Designing a minibinder against a MarR family regulator

The target is a DNA-binding MarR family transcriptional regulator from Hyphomicrobiales.

Target sequence: MTSVPPERTISFLLTDLARLARRHFADGLADAGLGLTLGEARTLAIARRLPDRRQTALAEYLGVEPMTLVGFLDRLEAAGLVERVPDPCDRRAKLVRPTEKAAPAIRVFDEVVARIRETAFAGFCDEDIERTFTLLQALRVNLGAEAPEAGADVNQGSK

Starting minibinder sequence: SEKSFKEKVREQKEELEEVLKKATTEEGKKYKKEVEEFLKSVDSKSDEELFNEYNQLLNKFEKSADPEVQKMLQALLQI

The two are predicted to dock like this:
């Protein structure tokens, strides 16, 4: 064997796990009959977690261009799931918040995320689950992310 | 795994082609061409090259709000 197979690299594993998690999320949305695209659902989920934030801030959290976010928000607003209101501190900016109509969709999101966790960790004991989270957080810190809040010290493993 | 990445792409090819037929917007037609090029290259590239191109497509398609592109993304995720 003259090279490492792709599925044995860290980059492949992280990329593929992220893809598989996104697929499970998309499948769960389809099964629930929500009629939302993946991008719309992600946008609604973030707007719920970060209510009353400017569109530019939500775009940064989602990792998309502002015009892409406007497209998602237009569809969500047309479905009655979000509203955009003027920022009292800057009339040119809009704040985004979910409506009461969004509550059933948000419950579906929470259930789907819970099922993804259950599927991903099937057969793991609690100790291994906790170790997995600890190791993944350590990788994030080593790659330049900020350490977790609440003063937890993450033991820096060598690269 | 038991199936190579090429086999996974081939299994999804018909579903992808059905989604691509529905492209009507300018953005949808642009992204359709990218998926078509990806599908044409399956037999000429290594699994590693194909997987890298696939992930580049996913990243690019996630950044479009066009519903046709989002449908293509959802079909690509099934690979």
């Amino acid at each position: 064997m003259t090279s490492v197979p792709p599925e044995r690299t860290i980059s492949f594993l992280l990329t593929d796990l992220a893809r598989l998690a996104r697929r499970h999320f998309a499948d769960g949305l389809a099964d629930a009959g929500l009629g939302l695209t993946l991008g719309e659902a992600r946008t609604l989920a973030i707007a719920r977690r970060l209510p009353d934030r400017r569109q530019t801030a939500l775009a940064e959290y989602l990792g998309v261009e502002p015009m892409t976010l406007v497209g998602f928000l237009d569809r969500l607003e047309a479905a009655g799931l979000v509203e955009r209101v003027p920022d009292p501190c800057d009339r040119r900016a809009k704040l985004v918040r979910p409506t009461e109509k969004a509550a059933p969709a948000i419950r579906v999101f929470d259930e789907v995320v819970a099922r993804i966790r259950e599927t991903a960790f099937a057969g793991f004991c609690d100790e291994d689950i906790e170790r997995t989270f600890t190791l993944l957080q350590a990788l994030r810190v080593n790659l330049g992310a900020e350490a977790p809040e609440a003063g937890a010290d993450v033991n820096q493993g060598s690269k | 795994s038991e199936k190579s990445f090429k086999e996974k792409v081939r299994e999804q090819k018909e579903e992808l082609e059905e989604v691509l037929k529905k492209a009507t917007t300018e953005e949808g037609k642009k992204y359709k061409k990218e998926v078509e090029e990806f599908l044409k290259s399956v037999d000429s590239k290594s699994d590693e090259e194909l997987f890298n191109e696939y992930n580049q497509l996913l990243n690019k398609f996630e950044k479009s709000a066009d519903p046709e592109v989002q449908k293509m993304l959802q079909a690509l995720l099934q690979i």

All structures and binding outcomes here are computational predictions, and none has been measured.

Trial 1. The L77F variant's predicted grip on the target is looser than that of its parent, the starting design. In helix 4 of the binder, L77 rests against target R22. Phenylalanine reaches further, meeting R19, R23 and L38 as well. The added contacts do not explain the loss, though the rigid ring may fit this space less comfortably than leucine does. Touching more of the target need not improve a design, and L77 stays.

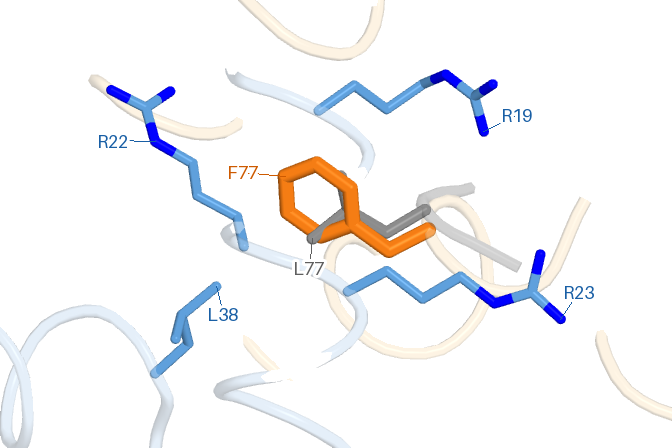
L77F beside target R19, R22, R23 and L38, with the old side chain in gray, the new one in orange and target residues in blue. Here and below, any dashes link polar atoms that lie close in one sampled model; some don't hold up in repeat predictions, and the text doesn't count them.

Trial 2. The mutation is E62D, and predicted binding holds. E62, in binder helix 3, lies against target R22 and forms a salt bridge with it. The shorter aspartate gives up that packing but keeps the bridge and forms another with target R42. Either acid suits these positively charged neighbors, and the gain and loss may offset each other. The parent keeps E62.

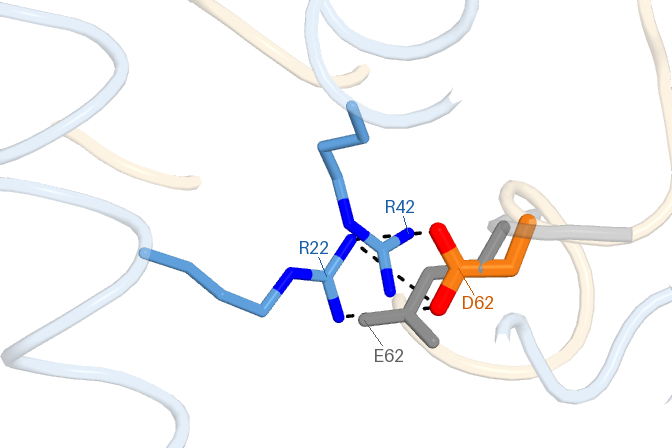
E62D with target R22 and R42.

Trial 3. Upon N55H, the complex is predicted to form about as readily as before. N55, in helix 3, touches target T15, and histidine preserves this contact while extending to R19. Both side chains are polar and the position appears to accept either, but the extra reach brings no clear benefit. N55 is retained.

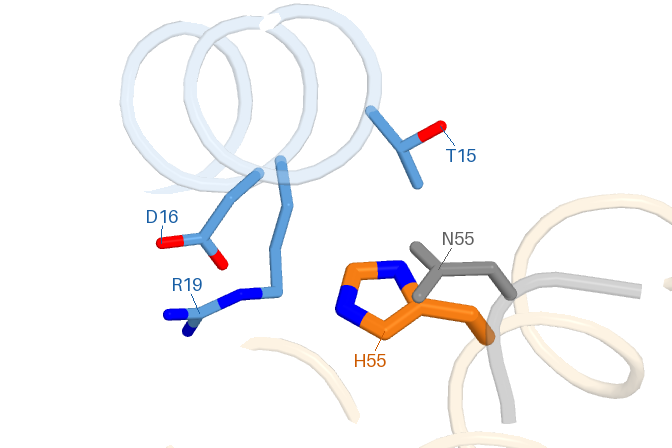
N55H near target T15, D16 and R19.

Trial 4. Applied together to the parent, Y54H, Q70L and L73Q strongly disfavor predicted binding. In the parent, Y54 of helix 3 leans on target R19. In helix 4, Q70 lies against target T37 and F72 and hydrogen-bonds to the backbone of G39, while L73 meets target L38. The variant cannot be placed reliably, so its contacts are unknown. Leucine cannot make the side-chain hydrogen bond of Q70, and glutamine is a less natural partner for the nonpolar L38, but no single mutation can be blamed. All three are dropped.

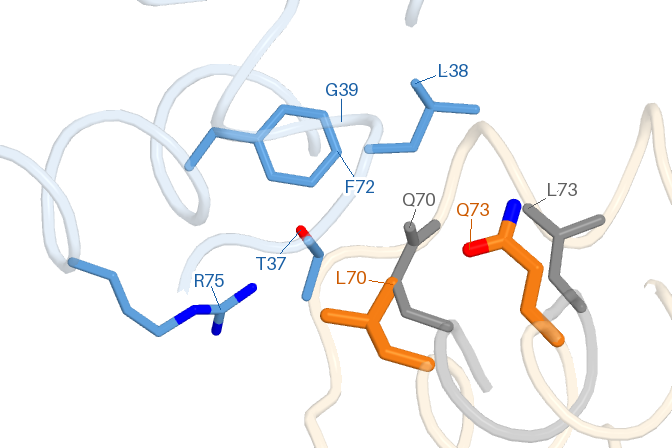
Q70L and L73Q with target T37, L38, G39, F72 and R75.

Trial 5. With E62F, S64Q and Q78G, the modelled grip is far looser than before. The parent's E62 pairs with target R22, its loop residue S64 grazes target T68 and F72, and its Q78, in helix 4, hydrogen-bonds to D27 and, through its backbone, to R23. No dependable binding position emerges for the variant. Phenylalanine removes the charge facing R22, and glycine removes a polar side chain and may loosen the helix end. Either could contribute, as could S64Q, and the parent stands.

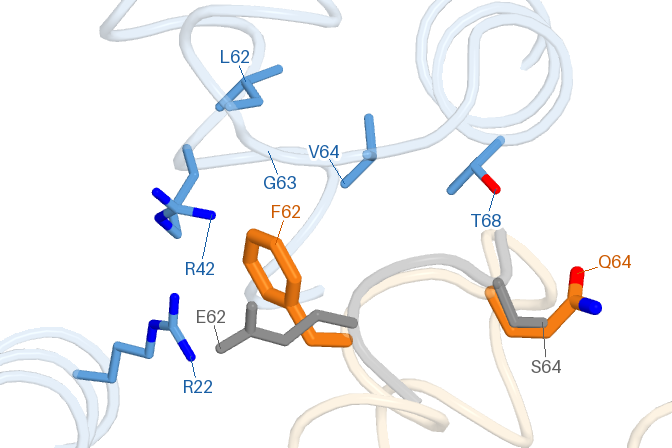
E62F and S64Q near target R22, R42, G63, V64 and T68.

Trial 6. The mutation is F51W, and predicted binding improves. F51, in helix 3, sits against target F12 and D16. Tryptophan keeps these contacts and adds T15. Its broader ring plausibly covers more of this stretch of target helix while remaining an aromatic partner for F12, although that does not show a ring to be required. The W51 design becomes the parent.

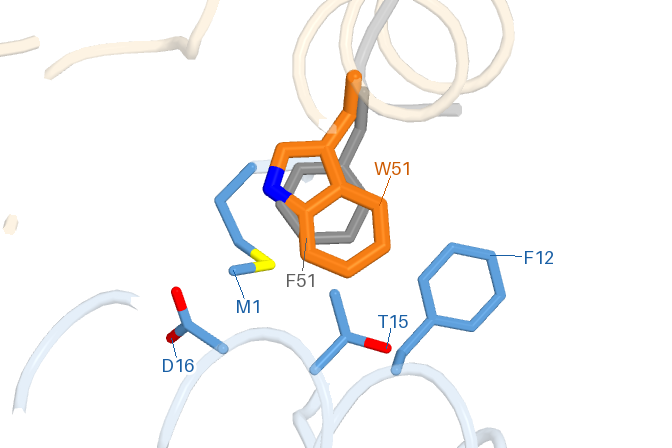
F51W with target F12, T15 and D16.

Trial 7. Upon Y54D, N55V and L58W, all in helix 3, the complex is expected to form less readily. D54 replaces tyrosine's packing against target R19 with a salt bridge, and V55 touches T15 as asparagine does. W58 spreads over target A18, R19 and R22, where leucine meets only R19. Elsewhere, binder Q74 settles against target L38 and W51 loses its contact with D16. These distant changes suggest that the binder shifts, perhaps to accommodate the bulky W58, but the mutations are not tested separately. None is kept.

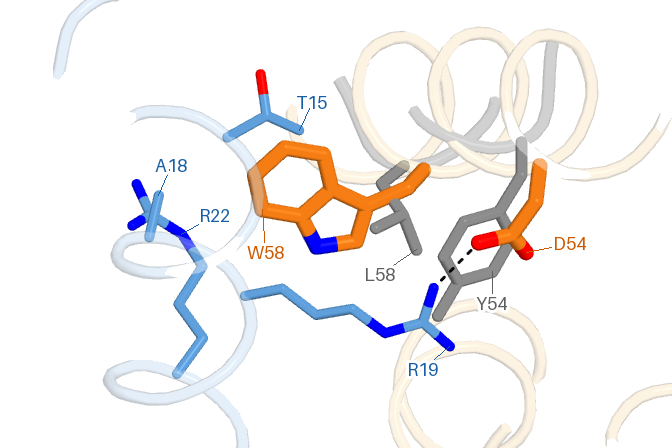
L58W and Y54D with target T15, A18, R19 and R22.

Trial 8. Applied to the parent, A65S is predicted to be binding-neutral. Binder A65 lies in the loop between helices 3 and 4, close against target T68, G71 and F72. Serine touches the same residues. It is only a hydroxyl group larger, which probably explains why it fits equally well. The parent keeps alanine.

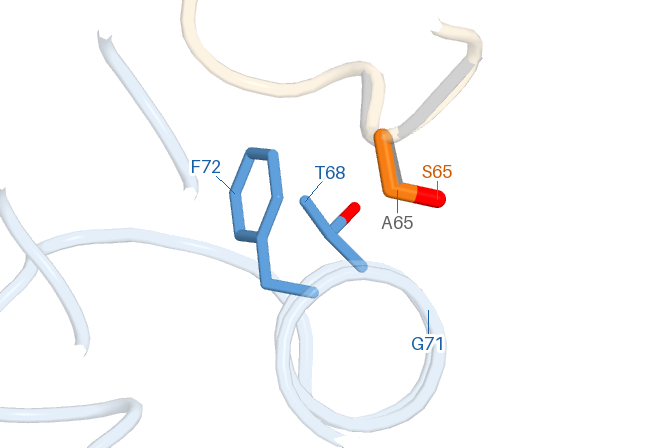
A65S against target T68, G71 and F72.

Trial 9. The variant carrying N52P, Q74S and L77V has a far looser predicted grip. In the parent, N52 of helix 3 makes no lasting contact with the target, Q74 only brushes target T37 and L38, and L77 lies against R22 and R23. The variant's placement is too uncertain to read contacts from. Proline lacks the backbone NH that a helix uses for hydrogen bonding, so it could do harm even without touching the target. The shorter side chains at 74 and 77 could also leave gaps. These causes cannot be separated, and the set is discarded.

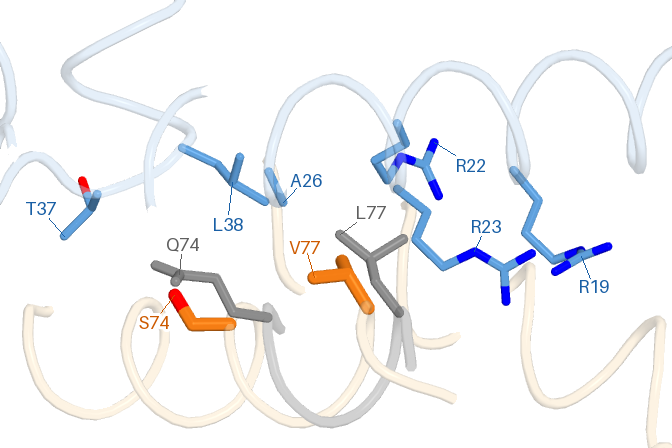
L77V and Q74S near target R22, R23, T37 and L38.

Trial 10. The mutations are S4L, F5L and Q74H, and computed binding holds. Binder positions 4 and 5, near the N terminus, have no persistent target contact before or after. In helix 4, H74 exchanges glutamine's light touch on target T37 and L38 for packing against A26 and a hydrogen bond to D27. Position 74 can therefore reach different parts of the target, but in this combination the new contacts yield no evident gain. The parent is unchanged.

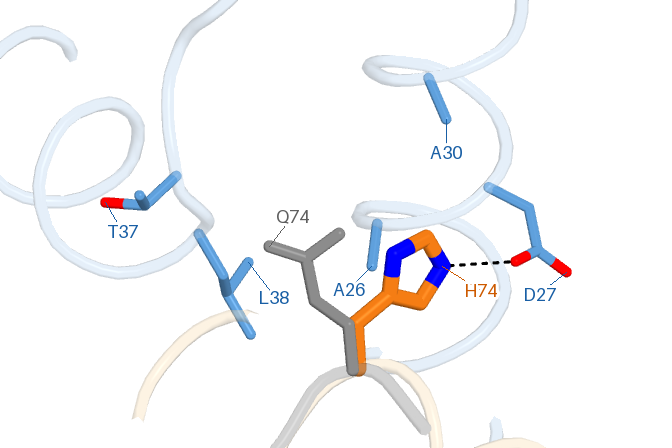
Q74H with target A26, D27, T37 and L38.

Trial 11. Upon I79V, the modelled complex forms about as readily. I79, the binder's last residue, only skims target R19 and R23, and valine just skims R23. Removing a methyl group from such a peripheral side chain probably costs little. I79 remains.

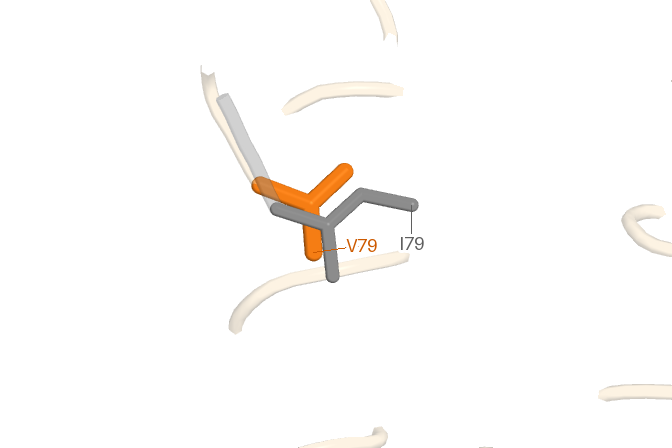
I79V, with no target residue close enough to be drawn.

Trial 12. Applied to the parent, K63Q, A65S and Q74E favor predicted binding. At the end of binder helix 3, K63 contributes only a hydrogen bond from its backbone to target T68. Q63 keeps it, rests against target V64 and hydrogen-bonds to the backbone of target G63 and E65. An amide can both donate and accept hydrogen bonds, which suits an exposed loop backbone. Binder S65 touches target G71 and F72 but no longer packs against T68. E74 turns a glancing contact with target L38 into packing and a hydrogen bond to that residue's backbone. Since A65S alone is neutral in trial 8, Q63 and E74 are the likelier contributors, though neither is isolated. All three pass into the new parent.

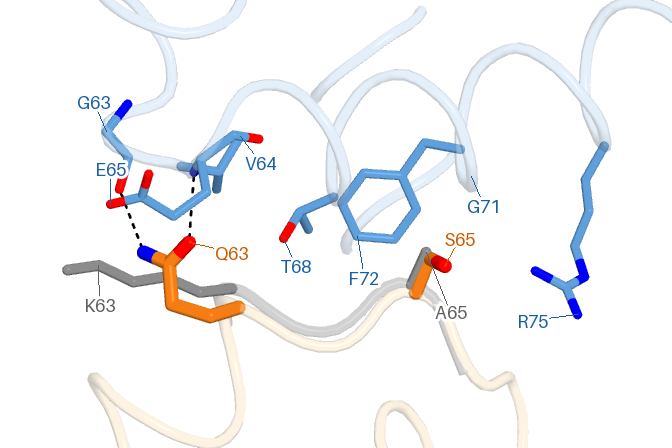
A65S and K63Q with target G63, V64, E65, T68, G71 and F72.

Trial 13. The P67R variant's predicted grip is tighter than before. P67, at the start of binder helix 4, touches only target R75. Arginine keeps that contact, lies along T37, hydrogen-bonds to the backbone of G35 and forms a salt bridge with E40. The likely advantage is that its long side chain provides packing while carrying a positive, hydrogen-donating tip to partners that proline cannot reach. R67 joins the parent.

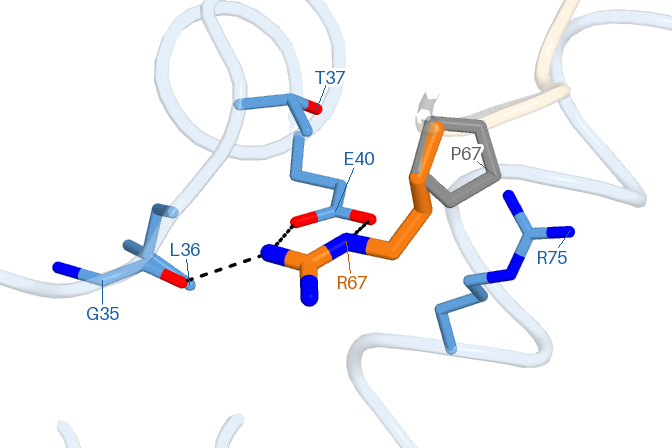
P67R with target G35, T37, E40 and R75.

Trial 14. The mutations are E62A, L73K and L77I, and predicted binding worsens sharply. The parent's E62 bridges to target R22, L73 now touches L38 only lightly, and L77 lies against R22 and R23. The model finds no convincing arrangement for the variant. Alanine removes the salt bridge, lysine brings positive charge toward an arginine-rich surface, and isoleucine branches closer to the backbone than leucine. Like trial 5, this is consistent with a need for an acid at 62, without proving it. The parent is retained.

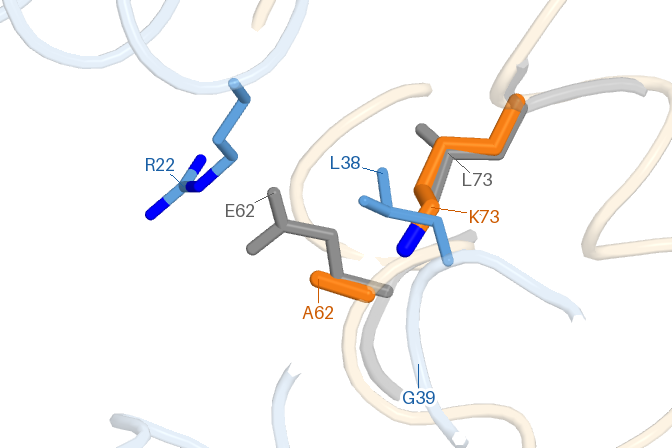
E62A and L73K, laid onto the earlier design's pose, near target R22, L38 and G39.

Trial 15. Upon E26P, the complex is expected to form about as readily as before. Binder position 26 is in helix 2, and neither side chain makes sustained contact with the target. Proline often disturbs helices, but any effect here apparently does not reach the interface. E26 stays.

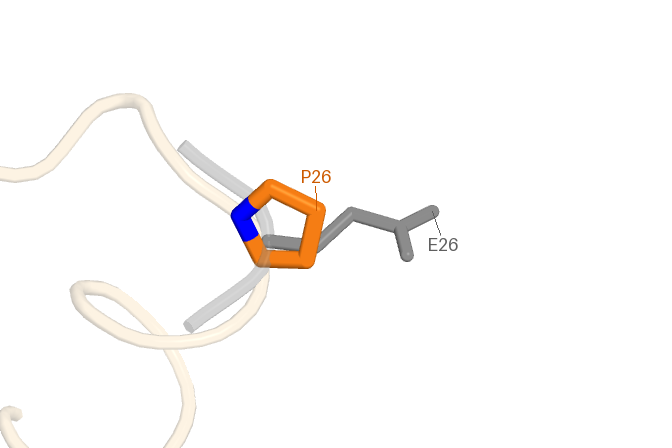
E26P, with no target residue near enough to be shown.

Trial 16. Applied to the parent, W51R is roughly neutral for predicted binding. W51 now lies against target F12, D16 and R19, whereas arginine only grazes F12. The contacts do not explain why this costs so little, given the gain from F51W. Perhaps the interactions acquired in trials 12 and 13 make the binder less dependent on this position. W51 is kept.

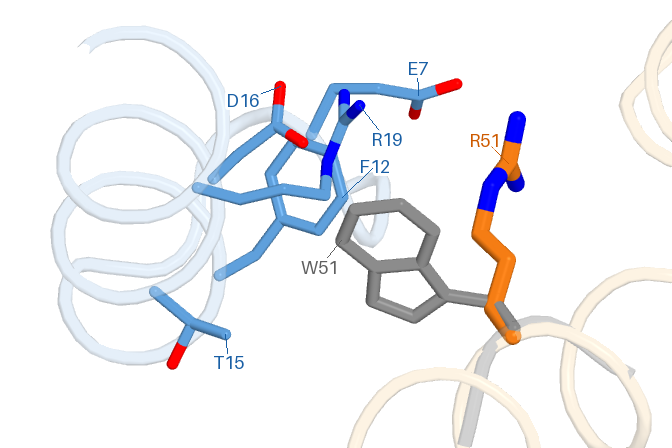
W51R near target F12, T15, D16 and R19.

The best design is the parent established in trial 13. It carries F51W, K63Q, A65S, P67R and Q74E, has a confidently modelled interface, and is predicted to bind far better than the starting design.

Final sequence: SEKSFKEKVREQKEELEEVLKKATTEEGKKYKKEVEEFLKSVDSKSDEELWNEYNQLLNKFEQSSDREVQKMLEALLQI

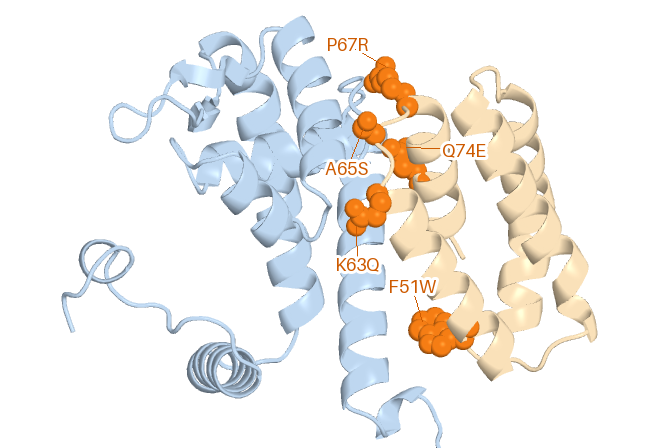
The whole final complex, with the target in pale blue, the binder in pale orange and side chains that differ from the start as orange spheres.

The predictions favor a binder that combines packing along the target's arginine-rich helix with polar contacts to nearby exposed backbone. Along that helix, binder Y54 and L58 cover R19, an acid at 62 pairs with R22, L77 lies against R22 and R23, and Q78 hydrogen-bonds to R23 and D27. Tryptophan is favored over phenylalanine at 51, beside target F12, although arginine is tolerated there in the final design. Position 55 accepts asparagine or histidine.

Around the binder's loop and the start of helix 4, the predictions favor arginine at 67, reaching target G35 and E40, and accept alanine or serine at 65, against target G71 and F72. Q63 and E74, favored as part of one combination, hydrogen-bond to the target's backbone, as does the original Q70.

The clearest single substitution to avoid is phenylalanine at 77. Combinations that remove the acid at 62, replace L73 with a polar residue, alter Y54 or put a β-branched residue at 77 also fare poorly in the predictions, though the individual causes remain unresolved.